Side-chain substitutions in a minibinder against YhbY

Our target is the bacterial ribosome assembly RNA-binding protein YhbY.

Its sequence is: MGLRGKQTRYLRGLGNRLKPVVTVGKSGVTESTVASVQAALEDHELIKVRLLDSVEGDRKAIGPELAERAGAELVQVLGRTVLLFRPWPESPERGPSIVLPD

The minibinder we start from is: DDDDLQNLEVQARLDFQAVARWLRSGRATLEEALRRLRRPQERKAERASPRIRRIIEEVFREGREFFERNAGRGGVSEEEAERAARRAVRRAAR

A model of the two together, with the target as the first chain:
Amino acid sequence: MGLRGKQTRYLRGLGNRLKPVVTVGKSGVTESTVASVQAALEDHELIKVRLLDSVEGDRKAIGPELAERAGAELVQVLGRTVLLFRPWPESPERGPSIVLPD
Amino acid sequence: DDDDLQNLEVQARLDFQAVARWLRSGRATLEEALRRLRRPQERKAERASPRIRRIIEEVFREGREFFERNAGRGGVSEEEAERAARRAVRRAAR
Repeated sequence: MGLRGKQTRYLRGLGNRLKPVVTVGKSGVTESTVASVQAALEDHELIKVRLLDSVEGDRKAIGPELAERAGAELVQVLGRTVLLFRPWPESPERGPSIVLPD
Repeated sequence: DDDDLQNLEVQARLDFQAVARWLRSGRATLEEALRRLRRPQERKAERASPRIRRIIEEVFREGREFFERNAGRGGVSEEEAERAARRAVRRAAR
């Protein structure tokens, strides 16, 4: 179950204006990095992550790994940024899950 | 700071538009949809700077009021929800 094309475009449009809230440093995806992404996704369903130039290892693998470990959809990899989306689960306190366009 | 405000505007647009879509689709009652503009925003406000906290609280209070006033008039379009979010952020940021 992934995002539909129109949903992805909608989220990318919103994401263009986002500023990064998590940075992936030299060591790449660490437990600390994943925890930071998870915490950010608790506050915001759509977040941007920045990858520093000094990141070691396979930069192309970072976005997919973060998405997998955080349980998020990978919306975009653009240069040194990664856009992640994770709708909050349904609960009595939050109400129903988000419905994206289309 | 300015980055936080910019991110808040994006998140507010997402939230307001989601509420509008839920109401138009019939998937949620007004009360259920408005929980999205309360519980998660309270948590964000607790972790924000005092200025951003006041803005978060004001934006989402205005959003709940907006939907309460407008839910019975054939629904709120996504464009109306987007405009409401932008207005709320601009007013709260003054």

All the structures and effects we discuss are computed predictions, and none has been checked by experiment.

In round one, we change lysine 44 to tyrosine in the binder's second helix, and the result is computed to be strongly unfavorable. Lys44 rests against the target's Asp43, His44 and Trp88. With tyrosine there, the binder cannot be placed on the target with confidence, so we have no new contacts to interpret. The starting design remains our template, the best design so far and the one we build on.

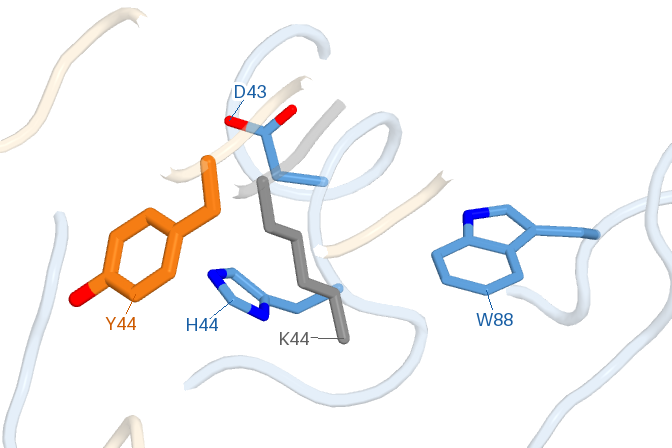
Lysine 44 to tyrosine, with the old side chain in gray, the new one in orange, and target residues Asp43, His44 and Trp88 in blue. Each close-up shows one of several predicted models, with close polar atoms joined by dashes; the text goes by what most predictions agree on, which may be fewer bonds.

Round two takes glutamine 17 to tyrosine in the binder's first helix. This is predicted to be highly beneficial. The glutamine lies against the target's Tyr10 and hydrogen bonds to it. The tyrosine gives up that bond but touches both Tyr10 and Pro101, so its broad ring plausibly bridges a target helix and the target's C-terminal tail.

Elsewhere, binder Arg21 gains a hydrogen bond to the backbone of target Leu100 and a salt bridge to Asp102, and binder Glu82 gains a hydrogen bond to Tyr10. These seem to outweigh losing the salt bridge from binder Glu9 to target Arg17 and the contact of binder Arg39 with target Glu93. The Tyr17 design becomes the template.

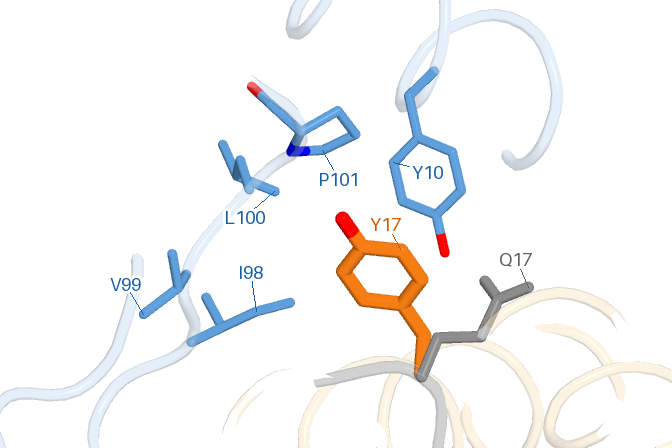
Glutamine 17 to tyrosine, with target Tyr10 and Ile98 through Pro101.

Round three, arginine 13 to tyrosine, one turn earlier on that helix, is predicted to be deleterious. The arginine lies against target Leu14, while the tyrosine reaches Arg17 as well, and binder Glu9 recovers its salt bridge. However, among other shifts, binder Asn7 loses its packing and backbone hydrogen bond with target Lys19. The local gain may be paid for farther along the helix.

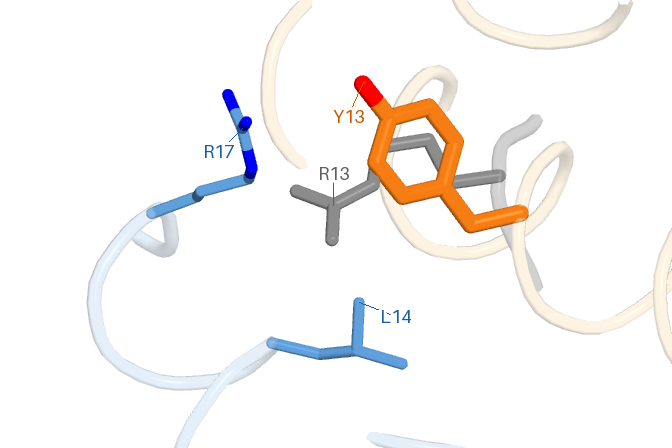
Arginine 13 to tyrosine, beside target Leu14 and Arg17.

For round four we move to the binder's fourth helix, where glutamate 82 to proline is computed to be very unfavorable. Glu82 both touches and hydrogen bonds to target Tyr10, whereas proline keeps no lasting contact. Lacking a backbone amide hydrogen, proline may also disturb the helix.

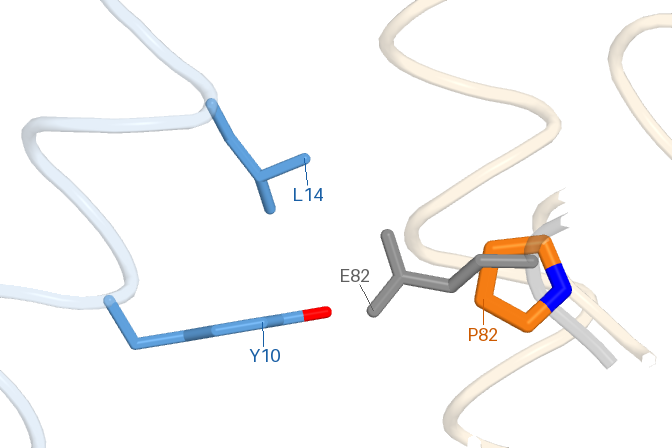
Glutamate 82 to proline, with target Tyr10 and Leu14.

In round five, arginine 13 to asparagine is predicted to be strongly deleterious. Either side chain contacts target Leu14, and the visible loss is elsewhere, in the packing of binder Glu82 against Tyr10. Asparagine is a poorer helix former than arginine, which could contribute, but the contacts do not fully explain so large an effect.

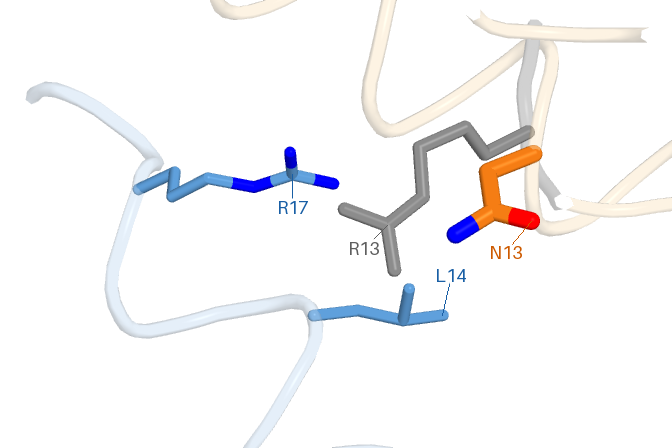
Arginine 13 to asparagine, near target Leu14 and Arg17.

Round six changes glutamate 82 to alanine, a substitution computed to be markedly unfavorable. Alanine only grazes target Tyr10 and cannot replace the glutamate's hydrogen bond, and binder Asn7 also loses its packing against target Lys19. Since alanine suits helices well, the result with proline probably reflects more than backbone strain.

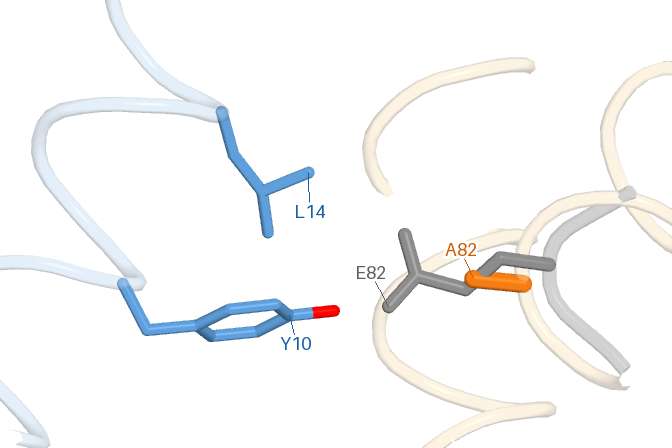
Glutamate 82 to alanine, with target Tyr10 and Leu14.

In round seven we take alanine 33 to leucine in the second helix. The effect is predicted to be highly deleterious. Neither residue has a persistent contact with the target, yet binder Tyr17 parts from target Pro101, and binder Arg21 loses its hold on Val99 and the Leu100 backbone. The extra bulk may indirectly alter how the binder meets the tail.

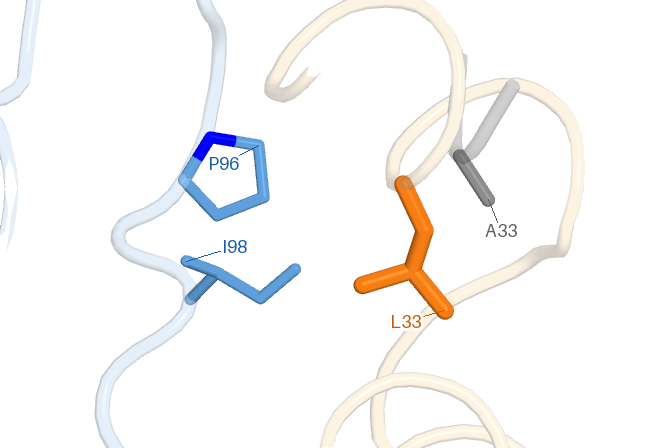
Alanine 33 to leucine, shown with target Pro96 and Ile98.

Round eight, arginine 36 to tyrosine on the same helix, is computed to be strongly unfavorable. Arg36 forms a salt bridge with target Glu45. The uncharged tyrosine lies instead along the target's Arg94, Gly95 and Pro96, and the salt bridge between binder Arg43 and target Asp43 also disappears. Packing against this loop appears to be a poor exchange for paired charges.

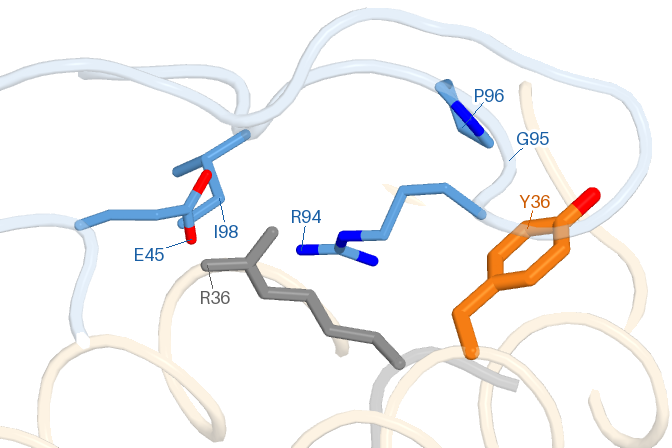
Arginine 36 to tyrosine, with target Glu45, Arg94, Gly95 and Pro96.

Farther along that helix, round nine changes arginine 43 to asparagine and is predicted to be neutral. The arginine hydrogen bonds to the backbone of target Glu42 and pairs with Asp43, which asparagine merely brushes. But the arginine also sits near the target's positive Arg94, so relief from repulsion may offset the lost attraction. We keep the template as it is.

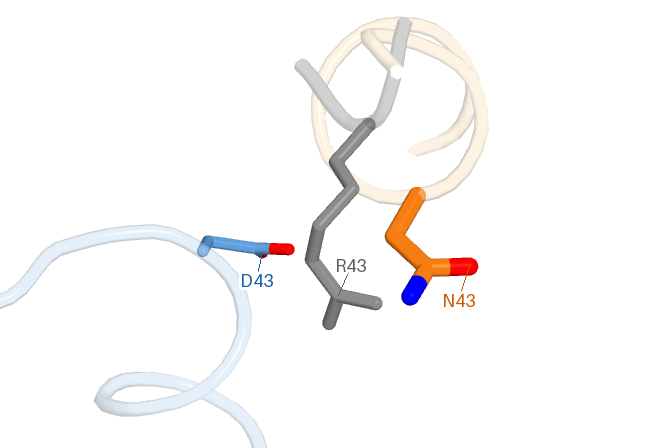
Arginine 43 to asparagine near target Asp43, with the old binder overlaid on the new pose.

Round ten takes arginine 43 to lysine, and this too is predicted to be neutral. Lysine keeps the charge but none of the arginine's steady contacts, while binder Arg36 picks up packing against target Trp88. Taken together, the two substitutions suggest that Arg43 adds little overall, however well connected it looks.

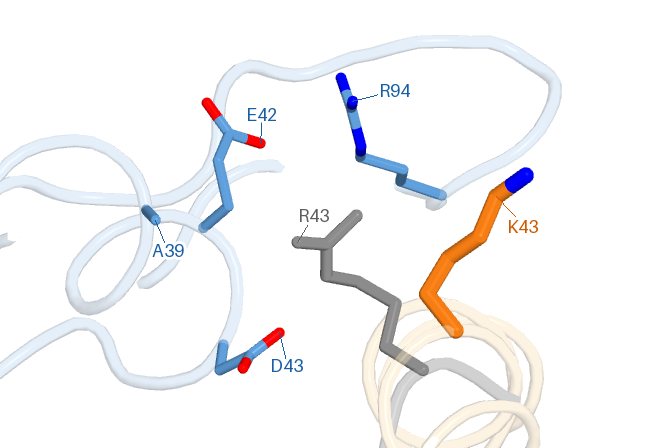
Arginine 43 to lysine, with target Glu42, Asp43 and Arg94.

In round eleven, arginine 36 to proline is computed to be very unfavorable. The salt bridge to target Glu45 goes, and proline makes no stable contact in its place. Binder Arg43 also loses its salt bridge, and Glu82 its packing against target Tyr10. Distortion of the helix may add to the cost of the missing charge.

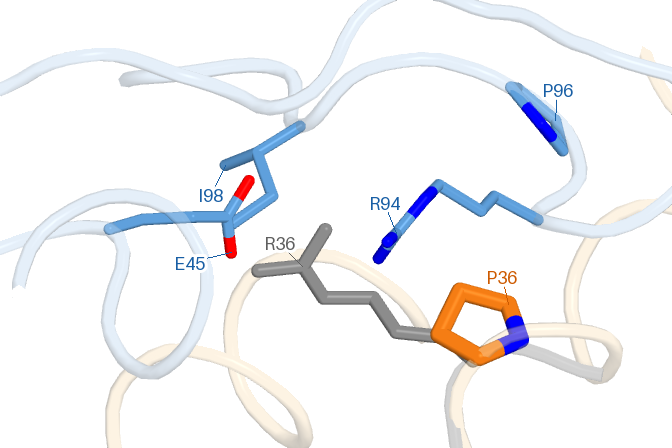
Arginine 36 to proline, with target Glu45, Arg94, Pro96 and Ile98.

Round twelve brings us to a binder loop, where arginine 27 to valine is predicted to be strongly deleterious. The arginine only skims target Val99, and the valine only skims Pro96, so the contacts offer no real explanation. Perhaps a beta-branched residue fits the loop's shape poorly.

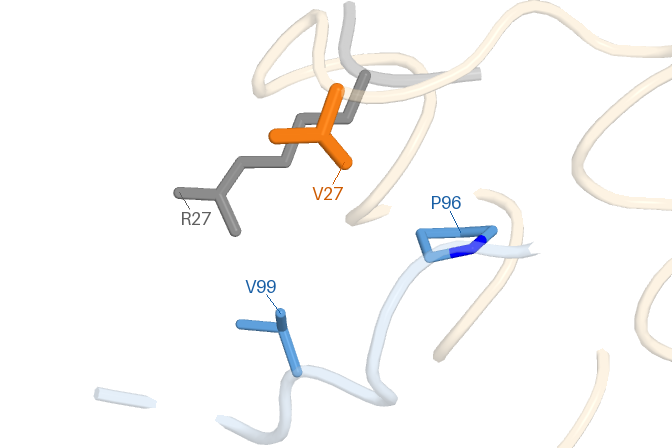
Arginine 27 to valine, near target Pro96 and Val99.

Round thirteen changes arginine 36 to glutamine, which is computed to be unfavorable by a wide margin. Glutamine hydrogen bonds to the backbone of target Pro96 in place of the Glu45 salt bridge. Binder Gln6 and Glu9 gain contacts, but Gln11 loses target His44 and the Leu46 backbone, and Arg43 loses its salt bridge. Polarity alone does not seem enough at position 36.

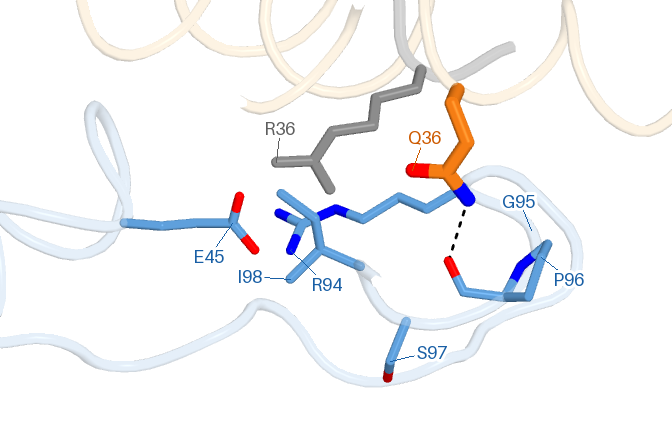
Arginine 36 to glutamine, with target Glu45 and Arg94 through Ile98.

In round fourteen we try glutamate 82 to leucine, and the outcome is predicted to be highly deleterious. Leucine hardly meets target Tyr10, and new packing by binder Arg36 on target Trp88 and by Arg39 on Glu93 does not compensate. Proline, alanine and leucine all lack glutamate's polar tip, which suggests that this site favors a hydrogen bond acceptor with enough reach.

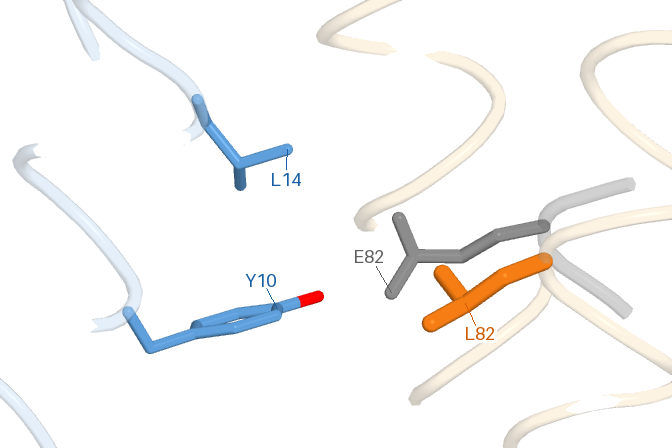
Glutamate 82 to leucine, with target Tyr10 and Leu14.

Back on the first helix, round fifteen takes alanine 18 to leucine and is computed to be markedly unfavorable. Both residues sit against target Ile98. With leucine, though, binder Val10 and Arg13 come off target Leu14, and binder Gln11 trades its hydrogen bond to the Leu46 backbone for one to His44. The larger side chain probably nudges the helix out of position.

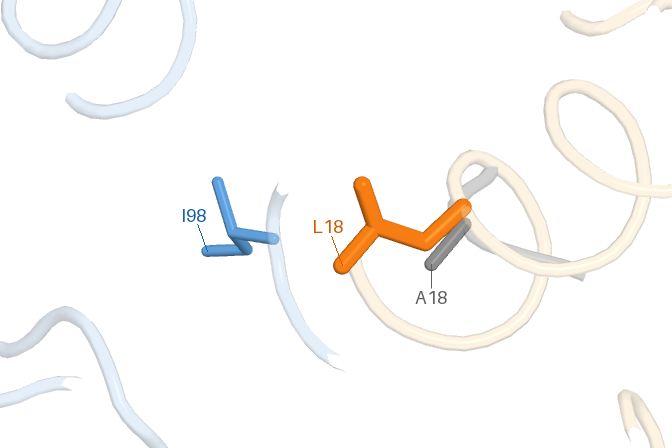
Alanine 18 to leucine beside target Ile98, with the old binder overlaid on the new pose.

Round sixteen, arginine 39 to aspartate in the second helix, is predicted to be deleterious. Arg39 lies close to target Arg94, so reversing its charge looks attractive, but the short aspartate finds no steady partner. Binder Leu14 gains a contact with target Tyr10, and binder Arg36 a backbone hydrogen bond with Arg94, while Arg43 loses its salt bridge. As that bridge seems dispensable, aspartate's low helix propensity may be the better explanation.

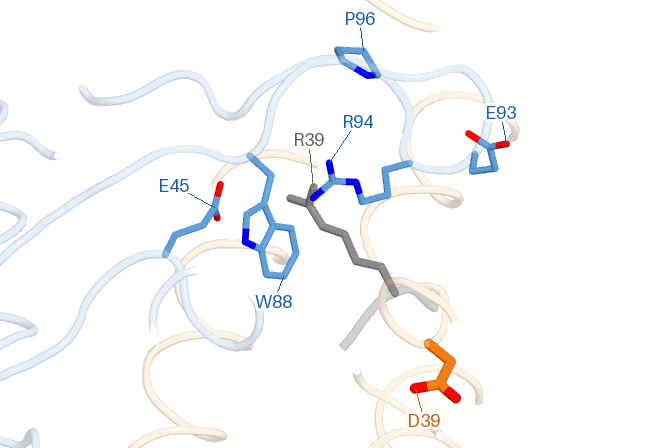
Arginine 39 to aspartate, with target Trp88, Glu93 and Arg94.

In round seventeen, arginine 36 to glycine is computed to be strongly unfavorable. Glycine has only a glancing contact with target Arg94 and may loosen the helix, and added packing of binder Arg47 on target Asp43 does not make up for it. Every replacement tried here removes the salt bridge to target Glu45, which makes that loss the likeliest common cause.

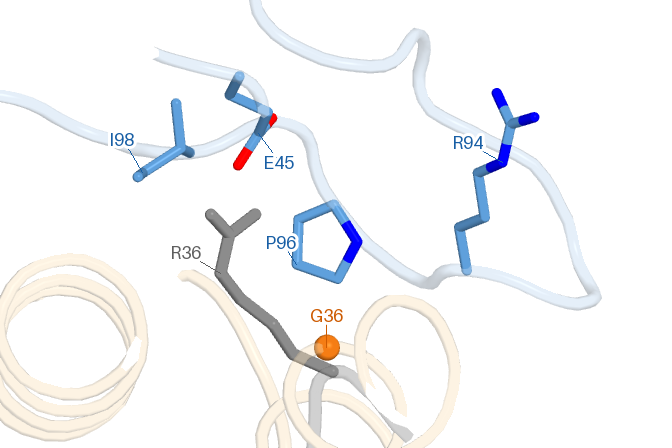
Arginine 36 to glycine, with target Glu45, Arg94, Pro96 and Ile98.

Round eighteen changes lysine 44 to tyrosine, now on the template carrying Tyr17, and it is predicted to be beneficial. Lysine and tyrosine both lie against target His44, though the ring may offer the histidine a broader surface. Binder Gln6 gains packing on target Lys19, and binder Arg43 is no longer close to the like-charged Arg94, while binder Trp22 loses its packing on target Ser97. Recall that this same substitution is strongly unfavorable in round one. Possibly Tyr17 settles the binder enough to accommodate the second ring. We carry Tyr44 forward.

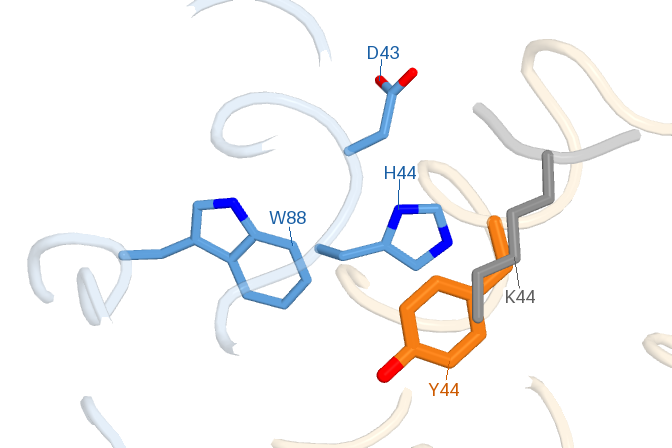
Lysine 44 to tyrosine, with target Asp43, His44 and Trp88.

The best design overall therefore combines glutamine 17 to tyrosine with lysine 44 to tyrosine. Relative to the start, the pair is computed to be highly favorable, and the interface is modelled with confidence.

Here is its sequence: DDDDLQNLEVQARLDFYAVARWLRSGRATLEEALRRLRRPQERYAERASPRIRRIIEEVFREGREFFERNAGRGGVSEEEAERAARRAVRRAAR

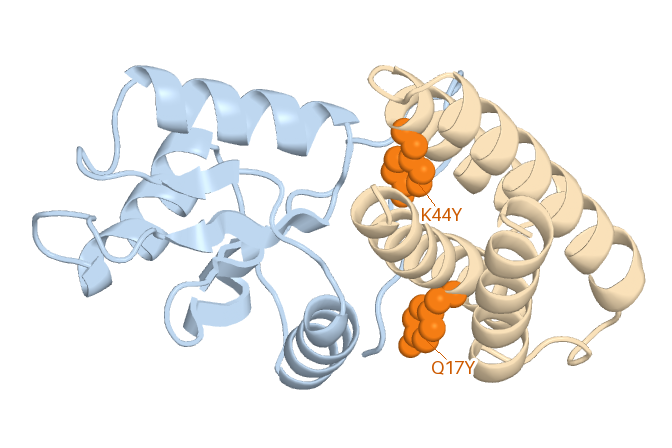
The whole final complex, with the target in pale blue, the binder in pale orange, and the changed side chains, Tyr17 and Tyr44, as orange spheres.

So what does YhbY want from a binder? The predictions favor a first helix that lies closely along the target's Leu14, Arg17, Leu18 and Lys19 and reaches its tail. On that helix, they favor tyrosine at 17 to span target Tyr10 and Pro101, and a small residue at 18 against Ile98. Binder Arg21 and Trp22 also hold the tail in the model, although neither is varied here.

On the other helices, they favor a long, positive arginine at 36 facing target Glu45, and glutamate at 82 beside Tyr10, though its packing persists in the final design more clearly than its hydrogen bond. Tyrosine at 44, against His44, is favored with Tyr17 present but not on the starting design. Position 43 tolerates asparagine or lysine.

The predictions argue against extra bulk at binder positions 18 and 33, uncharged residues at 36, nonpolar residues at 82, and proline at the helical sites tried. They also prefer the arginines at 13, 27 and 39 to the replacements we have seen, for reasons the contacts explain only partly or not at all.